Designing a nanobody against an ArsR family regulator

The surface this nanobody covers is mostly helical, with a short loop and the end of the chain alongside. It belongs to an ArsR family transcriptional regulator from Desulfuromonadales, and the sequence may represent just one domain.

Target sequence: MLSYILASILILFHAGARNVLNGALPTKEARLLKALGHPVRLLIVSRLIEQECCVGTLWNRLGLNQAETSRHLALLRRVGAVETVRQGRNICYRVNSSVTRRLVSALQKSAD

Starting nanobody: QVKLQESGGGLVQPGGSLRLSCASSVPLASYYVTGWYRQAPGKQRELVAGISSDGSTNYADSVKGRFTISRDDAKNTVFLQMNSLTTEDTAVYYCNAKRFLYASIFEYWGQGTQVTVSS

A model of the two together, with the target as the first chain:
């Protein structure tokens, strides 16, 4: 009885530990990676890591469509990759996520 | 090394047309976007038009319907057809191209070509 219960707990710990070690059901990390796995969103994040930027100038600096850029910013904010910073009447964005910064850094360091 | 060379600027009357060209020393497919910025005296440089590697285009509101960006990959050249010009279009026009490599943005500029709209 007791050893069977302990063995069952160990099996559940292996399955649960994998999920727990990557966060509760690794949905948070998976959503972040999915959001970064888009060319436009990766461009936006890479630019904001260099310097935070207000939405009114970001699309101009990237050479991208304004409405498209705003939609991608909303998606990035939803997953915690960027946060809004209010500067007067302007909405500006910055990357406050250390995971996001490390992921982008890893891509930059793979240049060889 | 990447080099961009503009041509086609000049003096034109209001309502007239000009076509700008930007020749690239490397294939246009190596850029994620190529396009044109302009800077009028005393103003900040602003995006006029861009064309992405997939052919999609982007225009500033002030030029929509009047300007057309296009590209010729065989000639490594990007064009800006400017119609119905007004004095507000007077500026130095700069060719610009951007690469995205290893999560880094690399930007290249031409030297600029003057466009003057004057009666």
């Amino acid at each position: 009885m007791l050893s069977y219960i302990l063995a069952s707990i160990l099996i559940l710990f292996h399955a649960g530990a994998r999920n727990v070690l990557n966060g509760a059901l690794p949905t948070k990390e998976a959503r972040l990676l999915k959001a970064l796995g888009h060319p436009v969103r990766l461009l936006i994040v890479s630019r904001l890591i260099e310097q935070e930027c207000c939405v009114g100038t970001l699309w101009n600096r990237l050479g991208l469509n304004q409405a498209e850029t705003s939609r991608h910013l909303a998606l990035l904010r939803r997953v915690g990759a960027v946060e809004t910073v209010r500067q007067g009447r302007n909405i500006c964005y910055r990357v406050n996520s250390s995971v996001t910064r490390r992921l982008v850094s890893a891509l930059q360091k793979s240049a060889d | 090394q990447v080099k961009l060379q503009e041509s086609g600027g000049g003096l034109v009357q209001p309502g007239g047309s000009l076509r700008l060209s930007c020749a690239s020393s490397v294939p246009l497919a190596s850029y994620y976007v190529t396009g044109w910025y302009r800077q009028a005296p005393g103003k900040q440089r602003e995006l006029v038009a861009g064309i992405s590697s997939d052919g999609s285009t982007n225009y500033a509101d002030s030029v929509k319907g009047r300007f057309t960006i296009s590209r010729d990959d065989a000639k490594n050249t990007v064009f800006l057809q400017m119609n119905s010009l007004t004095t507000e279009d007077t500026a130095v026009y700069y060719c610009n191209a951007k690469r995205f490599l290893y999560a880094s943005i690399f930007e290249y500029w031409g030297q600029g070509t003057q466009v003057t709209v004057s009666s």

Every structure and binding effect described here is a computed prediction, not a measurement. Residues are numbered sequentially along each chain, without an antibody numbering scheme. The starting nanobody is the first running best.

1. Problem: Y102R, A103L and I105L change the binder's CDR3 loop. Tyr102 lies against the target's Gln108, Ser110 and Ala111. Ala103 touches the target's Leu107 and hydrogen-bonds through its backbone to Ser46 and Gln108, while Ile105 rests on the target's Leu43 and Arg47. Would this variant be preferred? Solution: Yes, it is predicted to bind better and becomes the running best. Arg102 meets the target's Ala111 and Asp112, Leu103 adds packing on Val104 and Gln108, and Leu105 adds Leu62. Extra nonpolar contact and a positive charge near an aspartate may both help, but their shares cannot be separated.

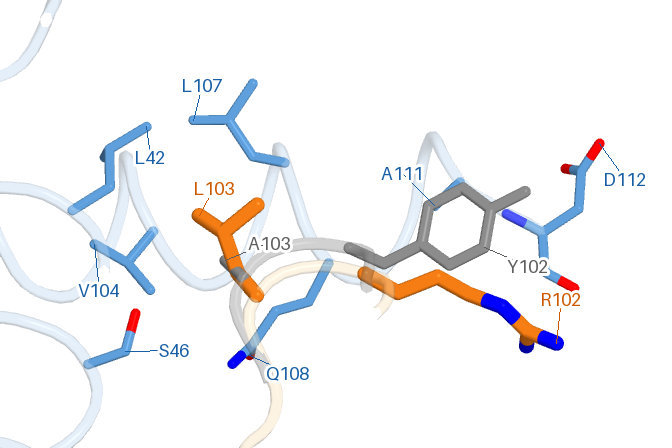
A103L and Y102R near the target's Leu107, Gln108, Ala111 and Asp112, with old side chains gray, new ones orange and target residues blue. Throughout, dashed lines are the polar contacts of just the one model drawn; the text follows the consensus of the predictions, so the two can differ.

2. Problem: K98N shortens a CDR3 lysine that lies on the target's Leu62 and hydrogen-bonds to the backbone of Arg61. Is this a stronger or a weaker candidate? Solution: Much weaker, by prediction, so Lys98 stays. No reliable bound arrangement emerges. Asparagine probably lacks the reach to span the leucine and meet the backbone.

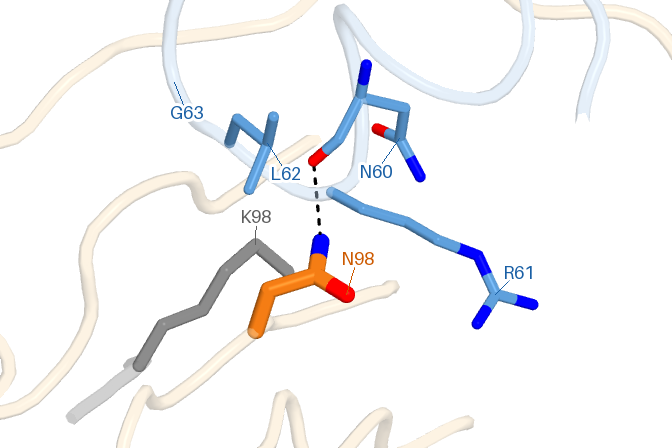
K98N beside the target's Arg61 and Leu62.

3. Problem: R102I replaces the binder's arginine next to the target's Ala111 and Asp112. Does the variant bind more tightly? Solution: No, predicted binding is far weaker, and Arg102 is retained. Ile102 touches the target's Gln108 and Ala111 but not Asp112. A branched, nonpolar side chain may be ill suited to this acidic edge.

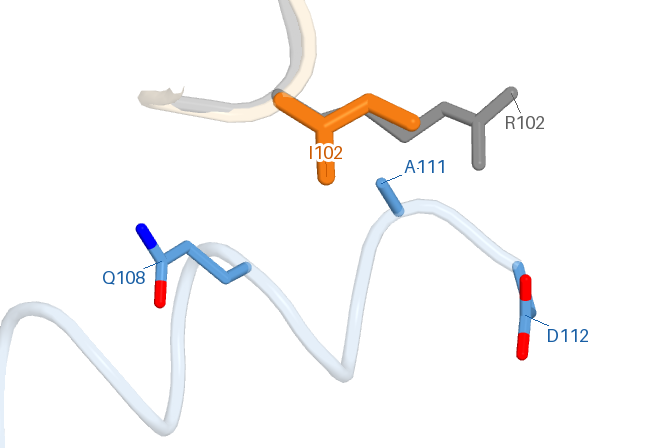
R102I with the target's Gln108, Ala111 and Asp112.

4. Problem: N58Y alters a CDR2 asparagine that hydrogen-bonds to the backbone of the target's Leu64. Would it be favored over the running best? Solution: No, the running best is expected to bind far better. Tyr58 loses the bond and only grazes the target's Trp59, Leu64, Asn65 and Gln66. The ring apparently cannot substitute for a small, well-placed amide.

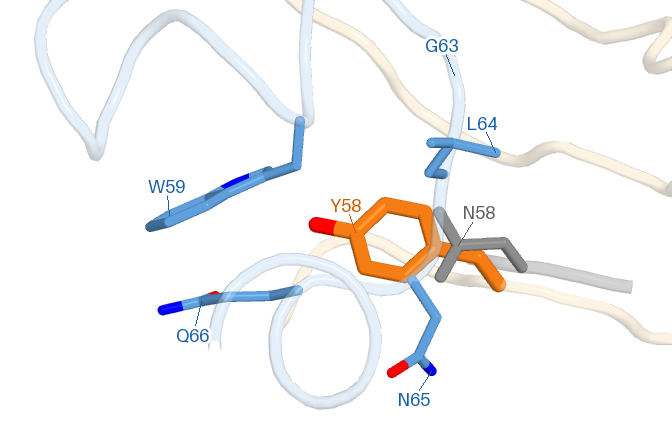
N58Y near the target's Trp59, Leu64, Asn65 and Gln66.

5. Problem: L103V trims the binder's leucine, which sits against the target's Val104, Leu107 and Gln108 and makes backbone hydrogen bonds to Ser46 and Gln108. Stronger or weaker? Solution: Neither; the two seem equivalent in the prediction, and Leu103 stays. Val103 gives up the target's Val104 but keeps the rest, suggesting that this contact contributes little.

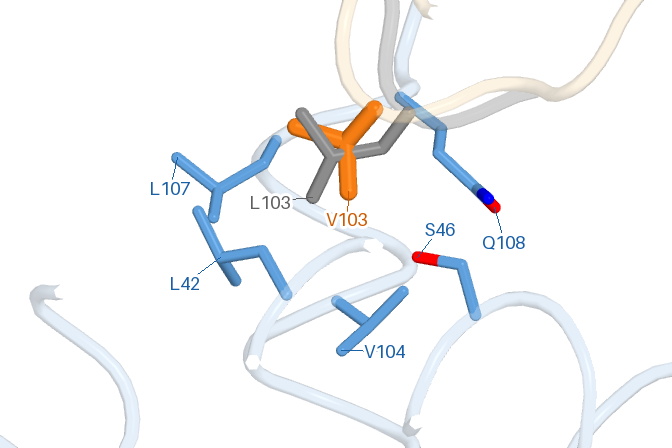
L103V against the target's Val104, Leu107 and Gln108.

6. Problem: L103K puts a charge at the same binder position, facing the target's Val104, Leu107 and Gln108. Is binding tighter? Solution: No, it is computed to be much weaker, and the replacement is dropped. The model finds no dependable placement for the binder. Burying a charged amine against this largely nonpolar patch is probably costly.

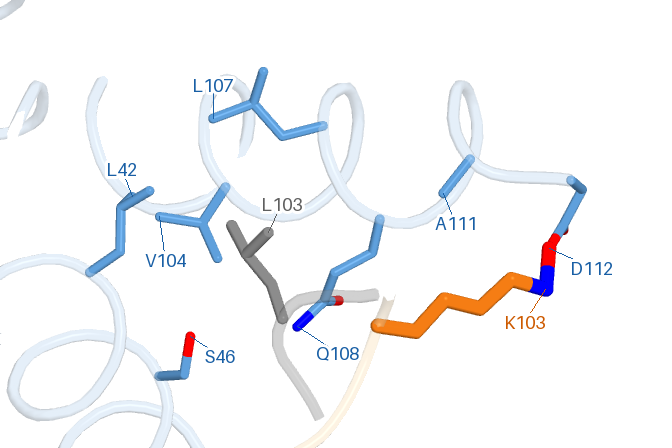
L103K among the target's Val104, Leu107 and Gln108.

7. Problem: D54G changes a CDR2 residue with no steady target contact, and S104R changes a CDR3 serine that just brushes the target's Gln108. Would the pair be preferred? Solution: Yes, predicted binding improves, and both are carried forward. Arg104 lies along the target's Gln108 and forms a salt bridge with Asp112, although the binder's Leu103 loses its backbone bond to Ser46. Gly54 makes no steady contact either. The salt bridge is a plausible explanation, but neither replacement is tested alone.

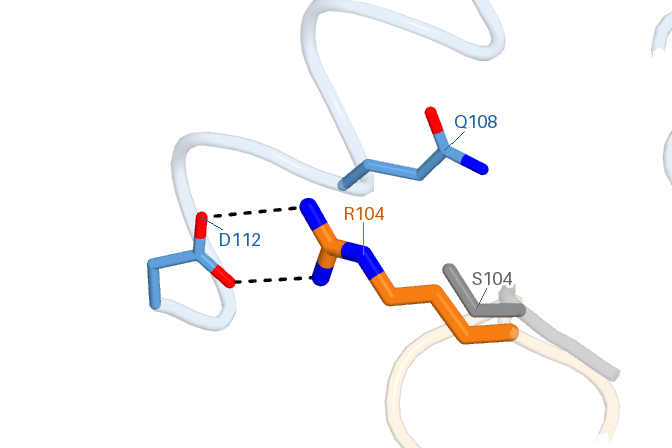
S104R with the target's Gln108 and Asp112.

8. Problem: L103Y enlarges the binder's leucine, now resting on the target's Leu107 and Gln108 with a backbone bond to the latter. Is the candidate stronger or weaker? Solution: Stronger, the prediction suggests, and it becomes the running best. Tyr103 keeps those contacts and adds the target's Ala111. Its broad ring likely covers more of the helix without introducing a charge.

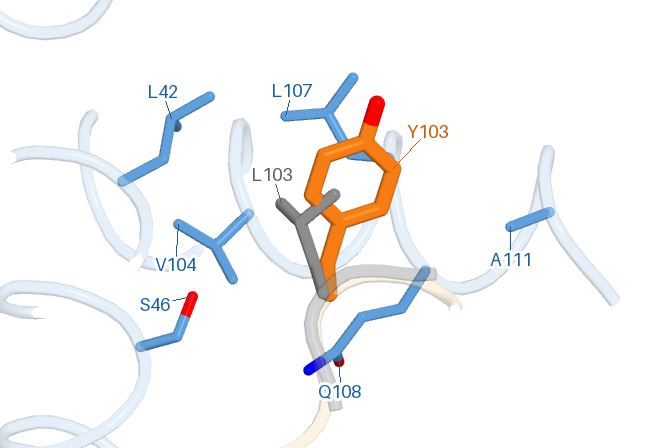
L103Y against the target's Leu107, Gln108 and Ala111.

9. Problem: Y32L, F100V and R104Q come together. In CDR1, Tyr32 touches the target's Leu43 and hydrogen-bonds to the backbone of Leu62. In CDR3, Phe100 covers the target's Leu42, Leu43 and Ser46, and Arg104 pairs with Asp112. Does this variant hold more tightly? Solution: No, modelled binding is far weaker, and none is kept. No trustworthy complex results. Two rings and a salt bridge disappear at once, so no single loss can be blamed.

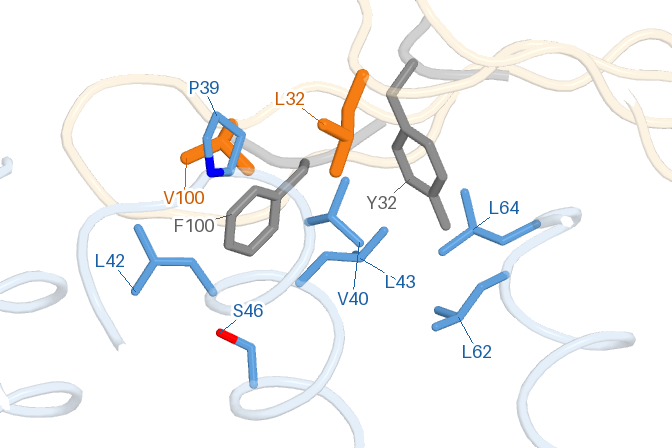
Y32L and F100V near the target's Leu42, Leu43, Ser46 and Leu62.

10. Problem: Y32W and Y103I replace two binder tyrosines, the first contacting the target's Leu43 and Leu62, the second its Leu107, Gln108 and Ala111. Would this variant be preferred? Solution: No, the running best is predicted to bind much better. Trp32 adds the target's Val40 and Leu64. Ile103 trades Ala111 for Leu42, and its backbone bond shifts from Gln108 to Ser46. The binder's Phe100 and Leu105 both lose the target's Ser46, and Leu105 also loses Arg47. The new contacts may come at the cost of unseating CDR3, through either replacement or both.

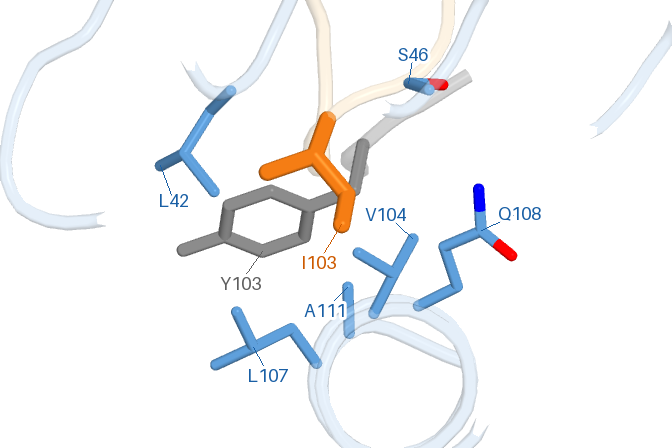
Y103I with the target's Leu42, Ser46, Leu107 and Gln108.

11. Problem: L105K changes a binder leucine that now touches the target's Leu43, Ser46, Arg47 and Glu50. Stronger or weaker? Solution: Far weaker, as computed, and lysine is not adopted. The binder has no convincing docked position. Although the target's Glu50 offers an opposite charge, repulsion from Arg47 and partial burial beside Leu43 may outweigh it.

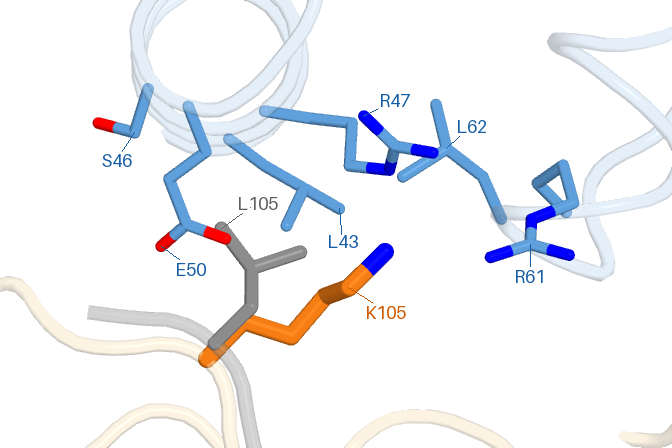
L105K, laid onto the earlier design's pose, near the target's Leu43, Arg47 and Glu50.

12. Problem: R102H replaces the binder's arginine, which at this stage touches only the target's Ala111. Is binding tighter? Solution: No, predicted binding is essentially unchanged, and Arg102 remains. His102 also touches Ala111, while the binder's Asn58 and Tyr103 lose contact with the target's Asn65 and Ala111, respectively. Taken with the isoleucine result, this suggests that polarity matters more here than a full positive charge.

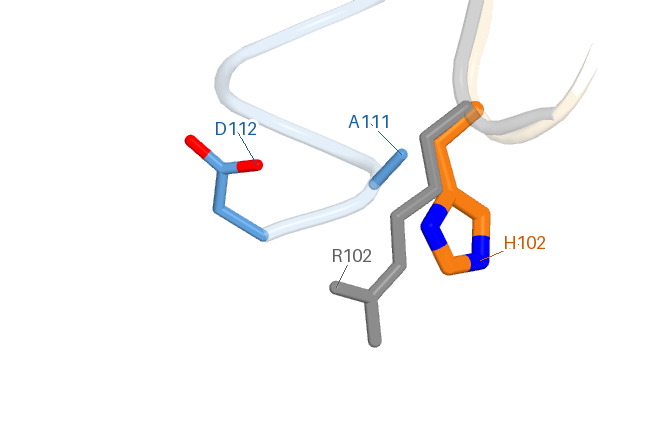
R102H beside the target's Ala111 and Asp112.

13. Problem: L105T puts a small polar residue in place of the binder's leucine against the target's Leu43, Ser46, Arg47 and Glu50. Would it be favored? Solution: Yes, it is expected to bind better and becomes the running best. Thr105 leaves Leu43 and Ser46, stays against Arg47 and Glu50, and hydrogen-bonds to Glu50 through both backbone and side chain. The binder's Thr57 gains a backbone bond to the target's Asn65, while Tyr32 loses its bond to Leu62. A neutral hydroxyl probably satisfies the glutamate without repelling the nearby arginine.

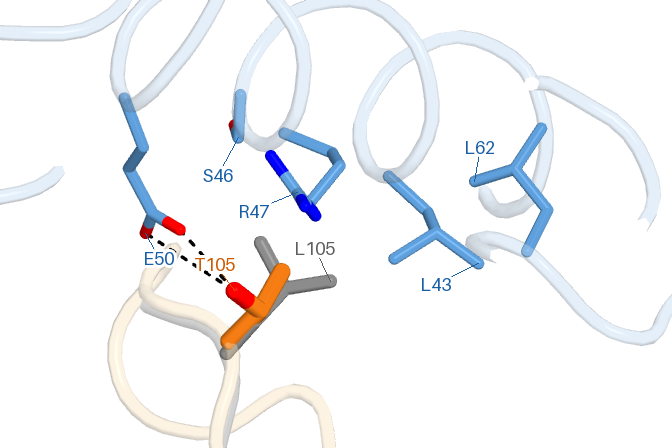
L105T with the target's Arg47 and Glu50.

14. Problem: Y32F removes the hydroxyl from a binder ring lying on the target's Leu43 and Leu64. R104Y replaces the binder's arginine that contacts Gln108 and pairs with Asp112. Is this candidate stronger or weaker? Solution: Much weaker in the model, so both are discarded. Phe32 keeps only Leu43, and Tyr104 hydrogen-bonds to Gln108 but forms no salt bridge. The binder's Leu47 gains the target's Gly63, while Thr57 loses its bond to Asn65. The missing charge pair may matter, though the replacements are not separated.

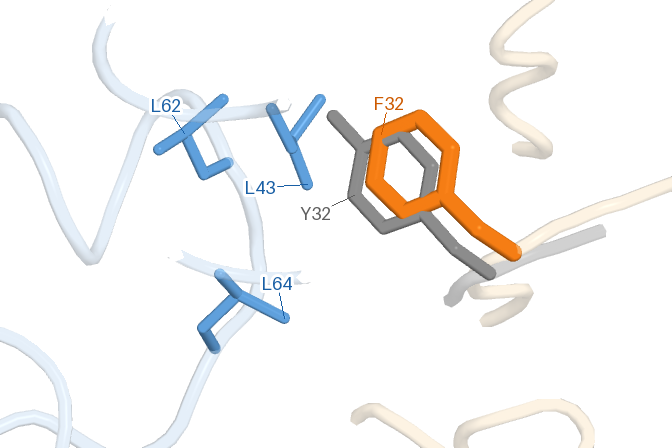
Y32F near the target's Leu43, Leu62 and Leu64.

15. Problem: Y31D changes a CDR1 residue without steady target contact, K98F replaces the binder's lysine on the target's Leu62, and Y103V shrinks its ring on Leu107, Gln108 and Ala111. Does the variant bind more tightly? Solution: No, predicted binding falls sharply, and the running best stands. The modelled complex is too uncertain to read. Valine at 103 was tolerated earlier and replacing Lys98 was not, which casts suspicion on K98F without isolating it.

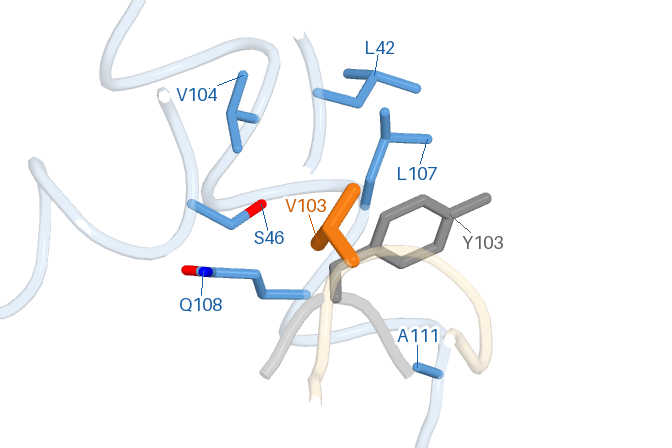
Y103V against the target's Leu107, Gln108 and Ala111.

16. Problem: T57I, N58Q and R104W replace binder residues that bond, respectively, to the target's Asn65, the backbone of Leu64, and Asp112. Would this variant be preferred? Solution: No, the running best is predicted to bind far better and is retained. No credible binding position is found. A longer amide at 58 may miss its partner and tryptophan cannot form a salt bridge, but the individual effects are unknown.

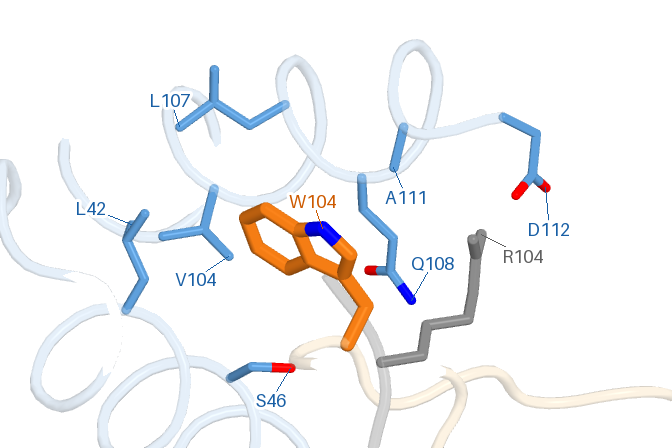
R104W near the target's Gln108, Ala111 and Asp112.

The best design overall is variant 13, carrying D54G, Y102R, A103Y, S104R and I105T relative to the start. It is predicted to bind far better than the starting nanobody, with a confidently modelled interface.

Final nanobody: QVKLQESGGGLVQPGGSLRLSCASSVPLASYYVTGWYRQAPGKQRELVAGISSGGSTNYADSVKGRFTISRDDAKNTVFLQMNSLTTEDTAVYYCNAKRFLRYRTFEYWGQGTQVTVSS

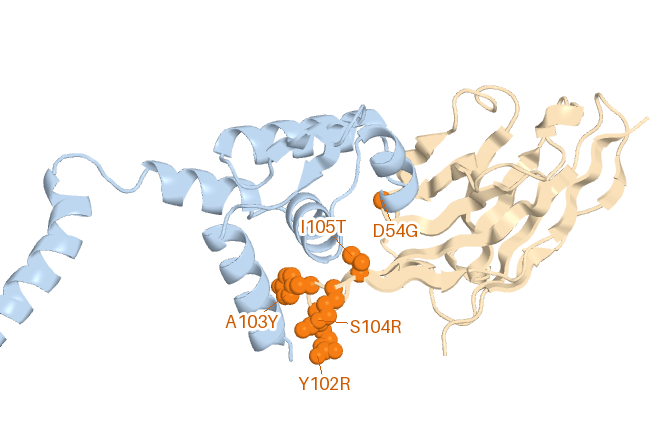
The final complex, with the target pale blue, the binder pale orange and side chains that differ from the start as orange spheres.

The predictions favor a CDR3 that matches each patch of the target's helices. Binder position 103 suits an uncharged side chain, preferably tyrosine, over the target's Leu107, Gln108 and Ala111. Position 105 suits threonine bonded to the target's Glu50, and 102 suits a polar residue such as arginine or histidine. Arg104 pairing with the target's Asp112 appears useful, as do the binder's Tyr32 and Phe100 on the patch around Leu43, although these were changed only in combinations.

Around the target's loop, the predictions favor keeping the binder's long Lys98 against Leu62 and its small Asn58 bonded to the Leu64 backbone, with framework Tyr37 and Leu47 holding the target's Asn60. They argue against lysine at 103 or 105, isoleucine at 102, asparagine at 98 and tyrosine at 58.